Designing a minibinder against a Mycoplasmatota flavodoxin

The target is a flavodoxin from Mycoplasmatota, a small electron-transfer protein. The site consists mostly of loops, where exposed backbone lies among tryptophans and acidic side chains.

Target sequence: MAILVVYWTGTGNTEIMAEKLHEGILEAGVEADLKQIDDCLPDDVLNYDKVAIGCPSMGIEELEPEEFLPWYDDVEPILGDKPLLIFGSYGWGEGEWMDYWQDRVKGLGLNLFEEGIKINSTPSTKEQQMIKEMGMRFALK

Starting binder, 94 residues: GRVTLFVLRDGDGRYVIRADEEQFAALRREVEALDHPRAGRREASLARDLEQLQAQAFPTEKRAQRAVTHFEADDRALRETIERLRLERRLGLQ

The predicted pose of the binder on its target:
Amino acid sequence: MAILVVYWTGTGNTEIMAEKLHEGILEAGVEADLKQIDDCLPDDVLNYDKVAIGCPSMGIEELEPEEFLPWYDDVEPILGDKPLLIFGSYGWGEGEWMDYWQDRVKGLGLNLFEEGIKINSTPSTKEQQMIKEMGMRFALK
Amino acid sequence: GRVTLFVLRDGDGRYVIRADEEQFAALRREVEALDHPRAGRREASLARDLEQLQAQAFPTEKRAQRAVTHFEADDRALRETIERLRLERRLGLQ
Repeated sequence: MAILVVYWTGTGNTEIMAEKLHEGILEAGVEADLKQIDDCLPDDVLNYDKVAIGCPSMGIEELEPEEFLPWYDDVEPILGDKPLLIFGSYGWGEGEWMDYWQDRVKGLGLNLFEEGIKINSTPSTKEQQMIKEMGMRFALK
Repeated sequence: GRVTLFVLRDGDGRYVIRADEEQFAALRREVEALDHPRAGRREASLARDLEQLQAQAFPTEKRAQRAVTHFEADDRALRETIERLRLERRLGLQ
């Protein structure tokens, strides 16, 4: 049984989130891989029991359209009932991209673990600890 | 307007990003002159991201370019917000 944490990151804030989530999963005693989307073919998600997917907001509260979205569009239909966690950072807006992404996921009947994790700009030490604790919960379910 | 970012290779083979400081100062002045809370909050977020971005060293050019692309998208969104708010004010649609 293993968990995948896979993400796209631009300015690096979503990468910090992914690293802390992964750390929390490992501290819970569960095997986990941490990958950028470059290192994960869409079908690779089938090899995992649970998946955490990260993407920051881009511009006017959009998922990243040139690399992340094409990849994600191929992943979404094959997620099945796998527990899913979604996460990312935002800067420009109020975190609306995560509300839209979460609604999309729920509308498709995917098994969303908890509300998506959104952090404004660089995660604080407290926020990093909260993300790590989410990873532990996601692992132990 | 826009804020130009430069990708530079350091002596250790890593990549660092630097902004054109005058272009960023000009953006800040535009936001200050507009004096709208929404534009102010968005500019503050962009400034924080720029500070964190410039503090990083990236292991590959591809990783640095992703950061540039992300920042440029957010800069463009702020610019469009500024233009929309100026138009609304000119038309009395506040």

All structures and outcomes here are computed, and none is measured in an experiment. Each variant makes one or two swaps in the binder and is compared with the template, meaning the best design so far.

T81F replaces a threonine in the binder's third helix that hydrogen-bonds to the target's W92. Would this variant hurt the binder's grip?

Prediction: Yes, it would greatly weaken binding, and no reliable complex emerges. Phenylalanine cannot make that hydrogen bond, and its ring may also be too large. The starting binder remains the template.

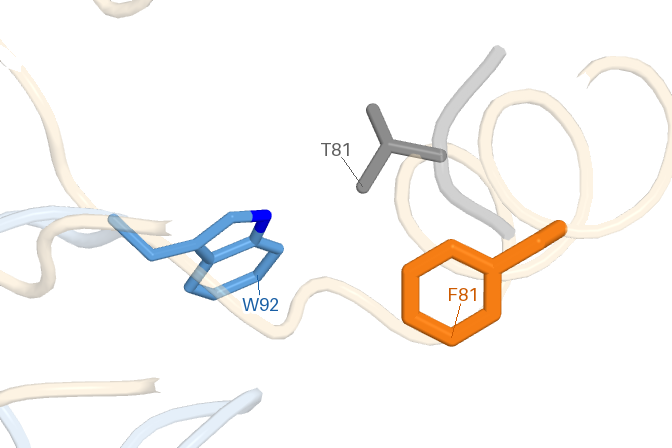
T81F laid onto the template's pose near target W92, with the old side chain gray, the new one orange and target residues blue. Each close-up shows one of several predicted models, with close polar atoms joined by dashes; the text goes by what most predictions agree on, which may be fewer bonds.

R66F replaces a third-helix arginine that rests against the target's W8, hydrogen-bonds to its Q36 and forms salt bridges with its D38 and E67. Is binding lost with this swap?

Prediction: Yes, binding declines steeply, and the binder's placement becomes uncertain. A ring might still lie against tryptophan, but it offers the acidic patch no positive charge, which probably matters here.

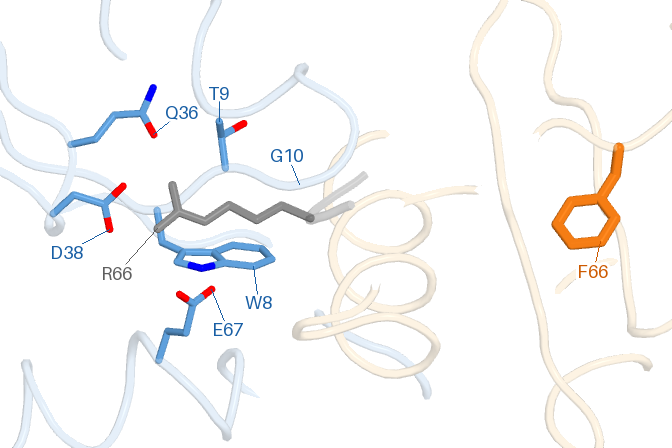
R66F laid onto the template's pose, with target W8, Q36, D38 and E67.

H70L changes a third-helix histidine that nestles among the target's G10, T11, P56 and M58 and hydrogen-bonds to the backbone of its T11 and S57. Does this strengthen or weaken the complex?

Prediction: It weakens it severely, leaving no dependable pose. Leucine has similar bulk but no polar side-chain atoms, so it would probably cover those backbone groups without satisfying them.

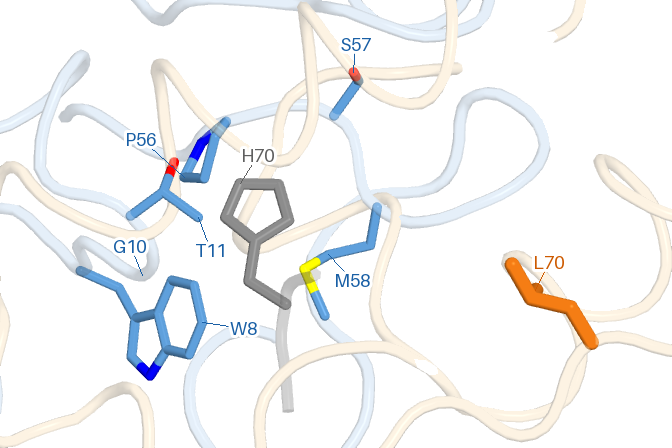
H70L laid onto the template's pose, with target G10, T11, P56, S57 and M58.

R63Y replaces a third-helix arginine that only grazes the target's G10, E15 and Q36. Could you tell me whether this variant loses or gains affinity?

Prediction: It loses a great deal, and no convincing complex forms. The light contacts do not explain so large an effect, though attraction to the target's E15 may contribute.

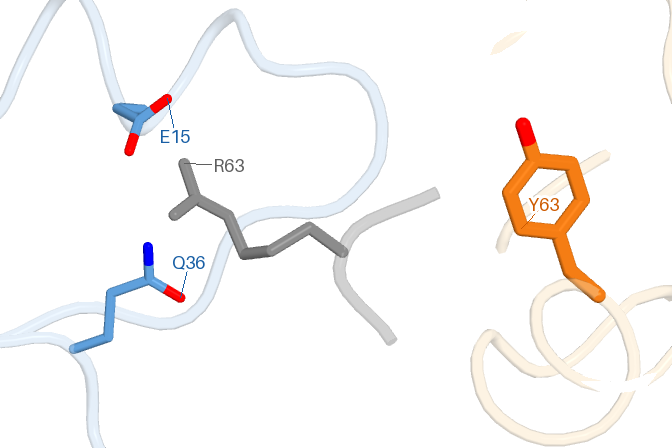
R63Y laid onto the template's pose, with target E15 and Q36.

R38L replaces an arginine in the binder's second helix that has no lasting contact with the target. Judge this variant: does binding drop?

Prediction: No, it climbs, and R38L joins the template. The leucine makes no consistent contact either, while binder R48 and D49 lose their hydrogen bonds to target N120 and S121, respectively. The contacts leave the gain unexplained.

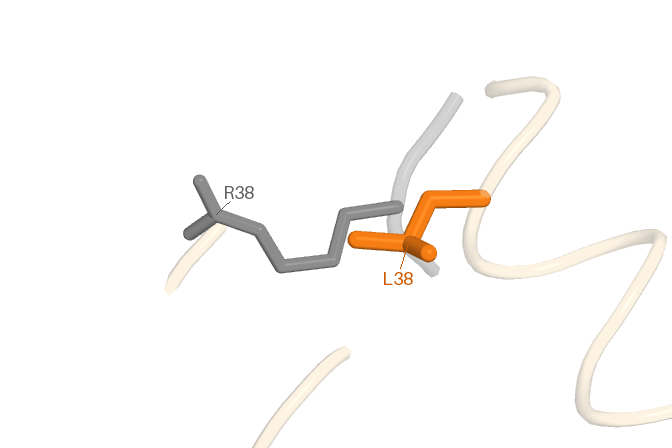
R38L, with no target residue close enough to be drawn.

H70A with A73Y removes the histidine bonded to the target's T11 and S57 backbone and enlarges a third-helix alanine that brushes its M58 and G59. Would the pair hurt the binder's grip?

Prediction: Yes, it would weaken binding sharply, with no trustworthy pose. Lost hydrogen bonds and crowding by tyrosine are both plausible causes, and this variant cannot separate them.

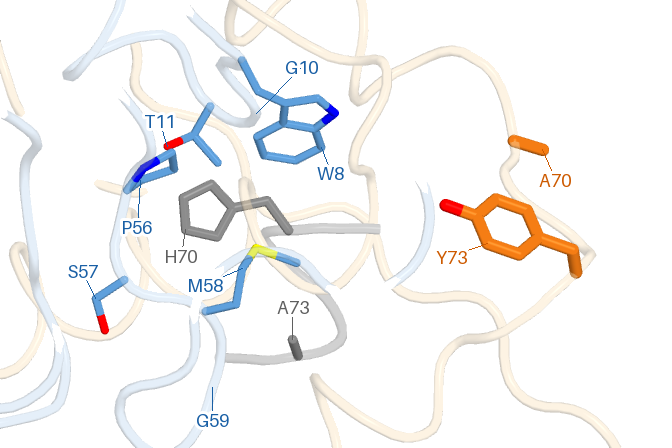
H70A and A73Y laid onto the template's pose, with target T11, S57, M58 and G59.

A77F with T81F changes two third-helix residues. Binder A77 lies against the target's G59 and W92, and both its backbone and the binder's T81 hydrogen-bond to that tryptophan. Is binding lost with these swaps?

Prediction: Yes, binding declines heavily, and the binder finds no clear position. Two rings may overfill the space, but T81F was already damaging in the earlier template, so the share due to A77F is unknown.

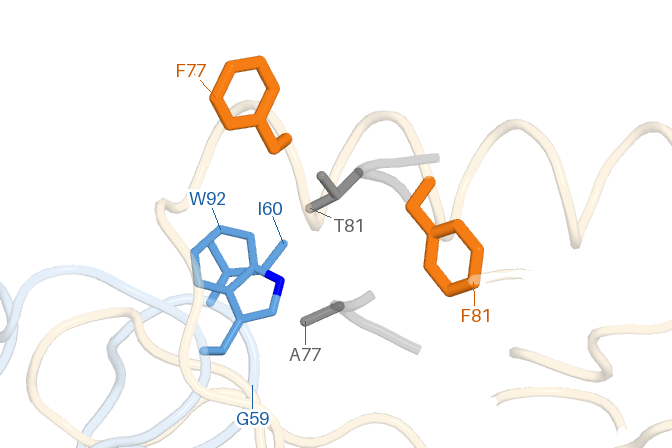
A77F and T81F laid onto the template's pose, with target G59, I60 and W92.

R66K with A73L changes the arginine paired with the target's D38 and E67, along with the alanine beside its M58 and G59. Does this strengthen or weaken the complex?

Prediction: It weakens it greatly, and no reliable arrangement appears. Lysine keeps the charge but lacks arginine's flat, hydrogen-bonding tip, while leucine adds bulk near a loop. Either could be responsible.

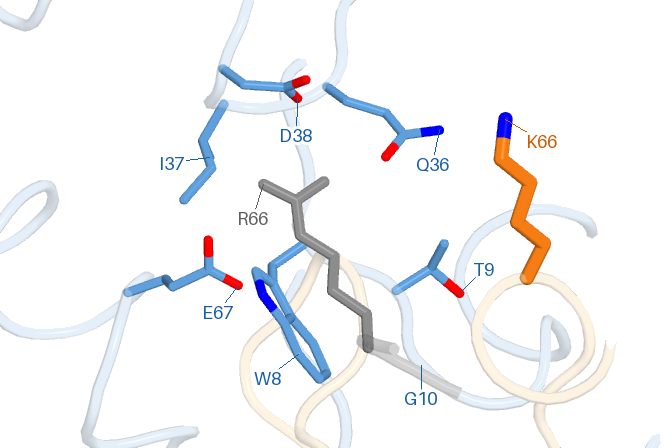
R66K laid onto the template's pose, with target W8, Q36, D38 and E67.

A67T alters a third-helix alanine in faint contact with the target's G10 and T11. Does this variant lose or gain affinity relative to the template?

Prediction: It loses much of its affinity, and its pose is uncertain. Threonine's branched side chain may not fit so near the target's loop, and it also favors a helix less than alanine does.

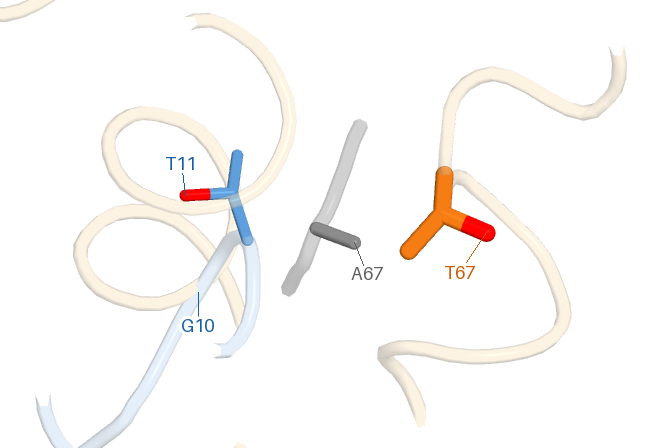
A67T laid onto the template's pose, with target G10 and T11.

E80S shortens a third-helix glutamate that just reaches the target's I60. Judge this variant: does binding drop?

Prediction: No, it holds about steady. Serine makes no persistent contact, which suggests that the glutamate's touch contributes little. The template keeps E80.

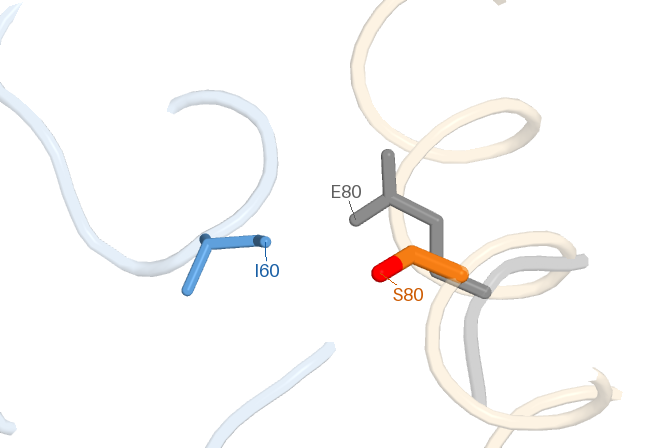
E80S beside target I60.

H70A, on its own, trims the histidine that sits among the target's G10, T11, P56 and M58 and bonds to the loop backbone. Would it hurt the binder's grip?

Prediction: Yes, it would make binding far weaker. Alanine still meets target G10 and M58, but the histidine's hydrogen bonds vanish, as does the bond from binder R42 to the target's W92 backbone. Taken with H70L, this suggests that the position needs both bulk and polar atoms.

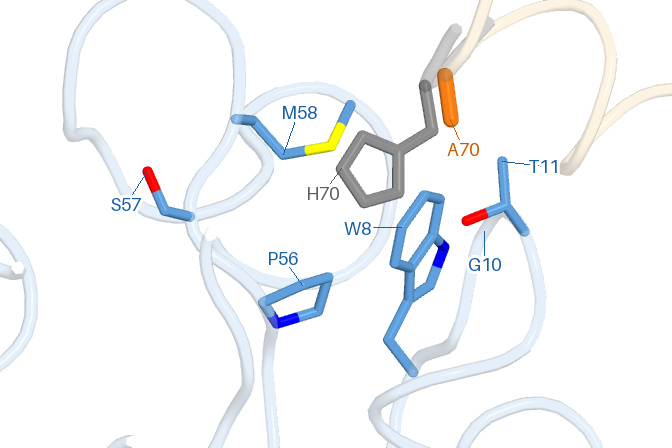
H70A with target W8, G10, T11, P56, S57 and M58.

A77T enlarges the alanine lying against the target's G59 and W92. Is binding lost with this swap?

Prediction: Yes, binding declines sharply, with no credible complex. Alanine lets a helix approach a glycine-containing loop closely, and even a small branch probably obstructs that approach.

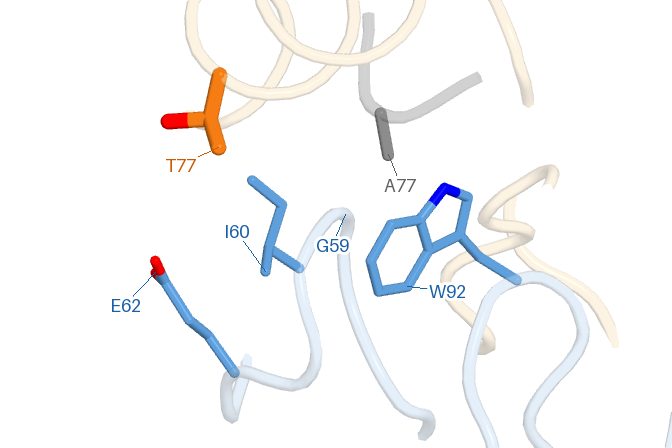
A77T laid onto the template's pose, with target G59, I60, E62 and W92.

H70S with A73S puts serines in place of the histidine bonded to the target's T11 and S57 and the alanine skimming its M58 and G59. Does the pair strengthen or weaken the complex?

Prediction: It weakens it greatly. Binder S73 gains a hydrogen bond to the target's G59 backbone, and binder R63 a salt bridge to target E15, but S70 only grazes its surroundings. Binder D74 loses its bond to target G59, and binder A77 loses both its packing there and its bond to target W92. The new contacts apparently cannot make up for these losses.

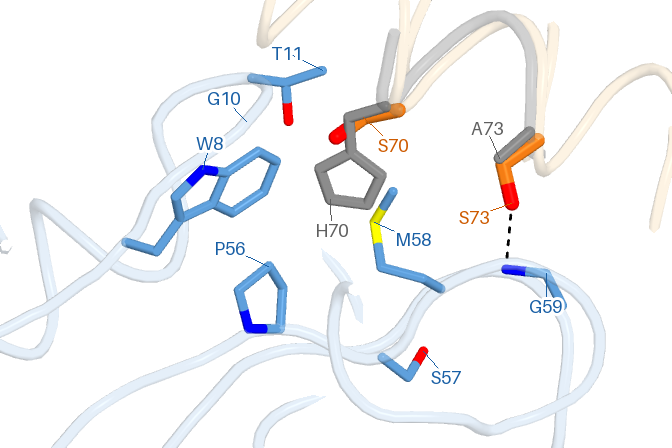
H70S and A73S with target G10, T11, S57, M58 and G59.

T81L puts leucine in place of the threonine that hydrogen-bonds to the target's W92. Could you tell me whether this variant loses or gains affinity?

Prediction: It loses heavily, and the binder cannot be placed with confidence. Leucine and phenylalanine both remove a hydroxyl and add bulk, so either change may underlie their shared result.

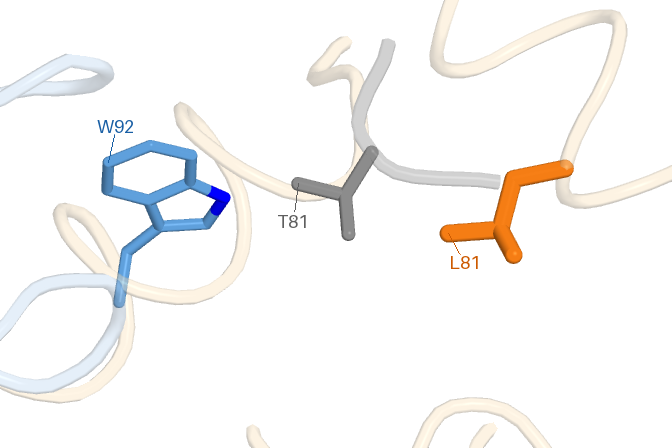
T81L laid onto the template's pose, with target W92.

A73Y, on its own, puts tyrosine where alanine lightly meets the target's M58 and G59. Judge this variant: does binding drop?

Prediction: Yes, it drops steeply, with no dependable pose even though binder H70 is intact. The ring probably has too little room between the helix and the target's loops.

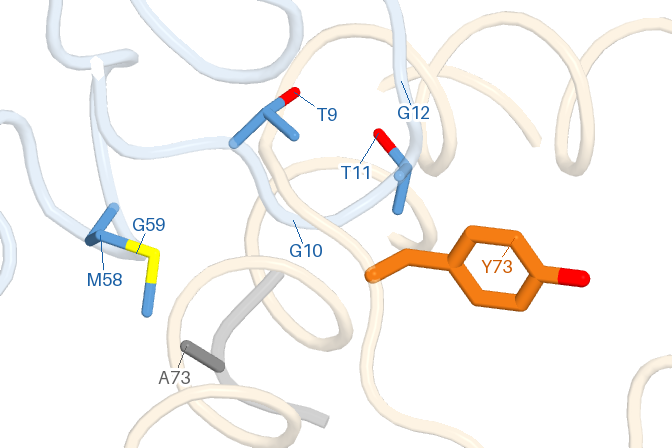
A73Y laid onto the template's pose, with target G10, T11, M58 and G59.

A73T makes a smaller addition to the same alanine beside the target's M58 and G59. Would it hurt the binder's grip?

Prediction: Yes, it would weaken binding severely, leaving the complex ill defined. Every variant that enlarges this alanine fares badly, which fits a tight space, though only tyrosine and threonine are tested alone.

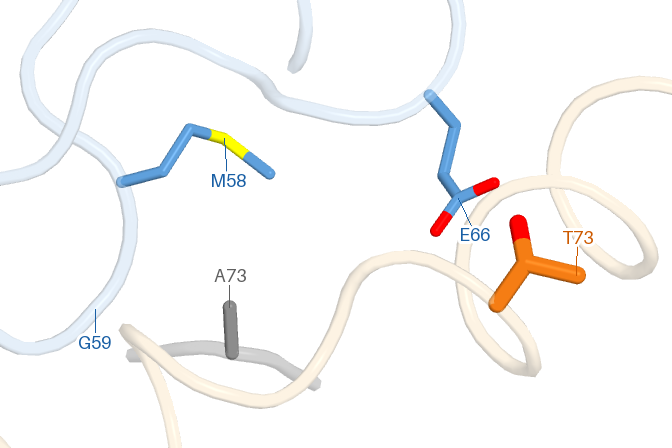
A73T laid onto the template's pose, with target M58, G59 and E66.

D74L replaces a third-helix aspartate that hydrogen-bonds to the target's G59 backbone. Is binding lost with this swap?

Prediction: No, it is gained, and D74L joins R38L in the template. Leucine gives up the bond and lightly touches target G59, G91 and W92. Binder R48 now rests against target S121, binder D49 regains its bond to that serine, and binder Q52 meets target G12. A nonpolar side chain may be easier to bury here than a charge, or the gain may come from the shifts elsewhere.

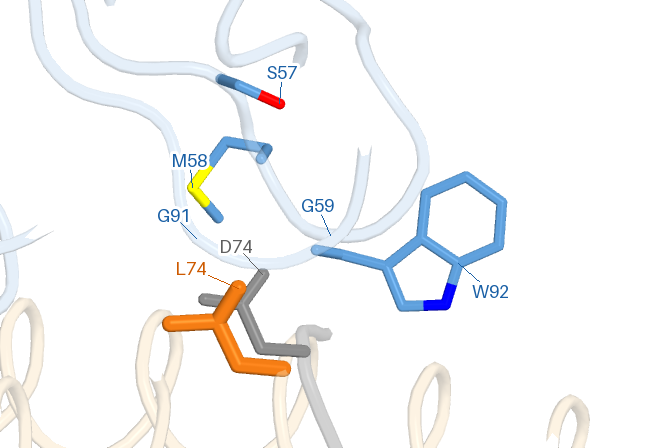
D74L with target S57, M58, G59, G91 and W92.

R66T shortens the arginine that reaches the target's W8, Q36, D38 and E67. Does it strengthen or weaken the complex?

Prediction: It weakens it drastically, and no reliable pose remains. Threonine has neither the reach nor the charge that this patch appears to need.

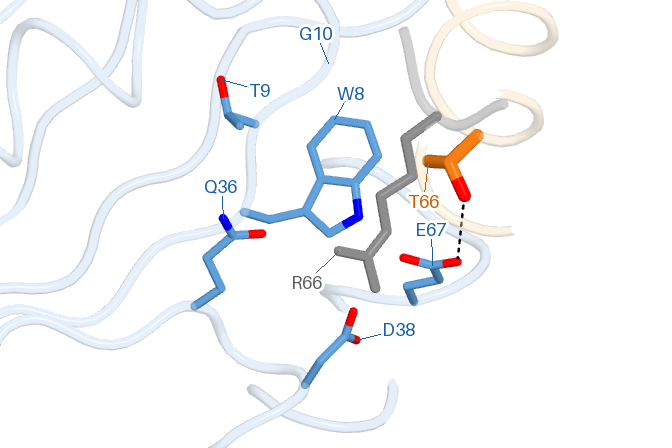
R66T with target W8, Q36, D38 and E67.

R42M with L53I changes two second-helix residues. Binder R42 lies against the target's W92 and hydrogen-bonds to its backbone, while binder L53 rests on target T11. Does this variant lose or gain affinity?

Prediction: It gains affinity, and both swaps enter the template. M42 and I53 keep the respective packing contacts. Binder L38 and S45 now also press against target W92, and S45 takes over the bond to its backbone. Binder D49 loses its bonds to target N13 and S121, and binder Q52 leaves target G12. Fuller burial of the tryptophan may explain the gain, but neither swap can be credited alone.

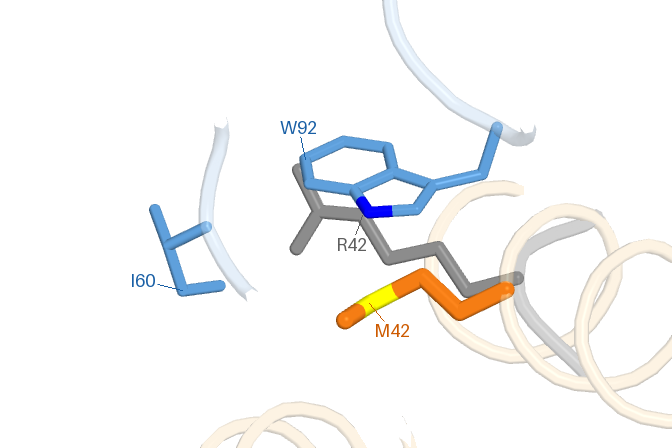
R42M with target I60 and W92, the old binder laid onto the new pose.

The best design carries R38L, R42M, L53I and D74L. It is predicted to bind far better than the start, with a confidently modelled interface.

Final sequence: GRVTLFVLRDGDGRYVIRADEEQFAALRREVEALDHPLAGRMEASLARDLEQIQAQAFPTEKRAQRAVTHFEALDRALRETIERLRLERRLGLQ

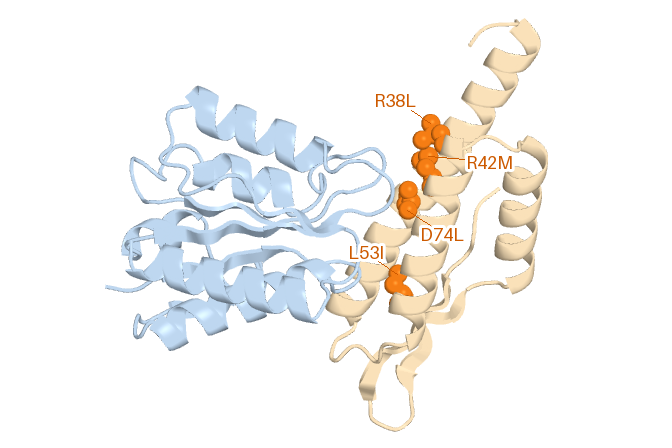
The whole final complex, with the target pale blue, the binder pale orange and side chains that differ from the start as orange spheres.

What does this target want from a binder? The predictions favor two polar anchors on the binder's third helix: arginine at 66 for the acidic patch beside target W8, and histidine at 70 for the backbone of target T11 and S57. In the final model, binder K62 and R63 add salt bridges to target D38 and E15, while binder D49, Q52, I53 and Q56 gather around target T11.

Around the target's W92, the predictions favor nonpolar side chains, with leucine at binder positions 38 and 74 and methionine at 42 (tested only together with I53), supported by a hydrogen bond from binder S45 to the target's backbone. They also favor keeping alanine at binder positions 67, 73 and 77, and threonine at 81, although its hydrogen bond is not among the final contacts. The swaps to avoid are those that replace either anchor, put tyrosine at 63, or add bulk at these four small residues, however slight their contacts look.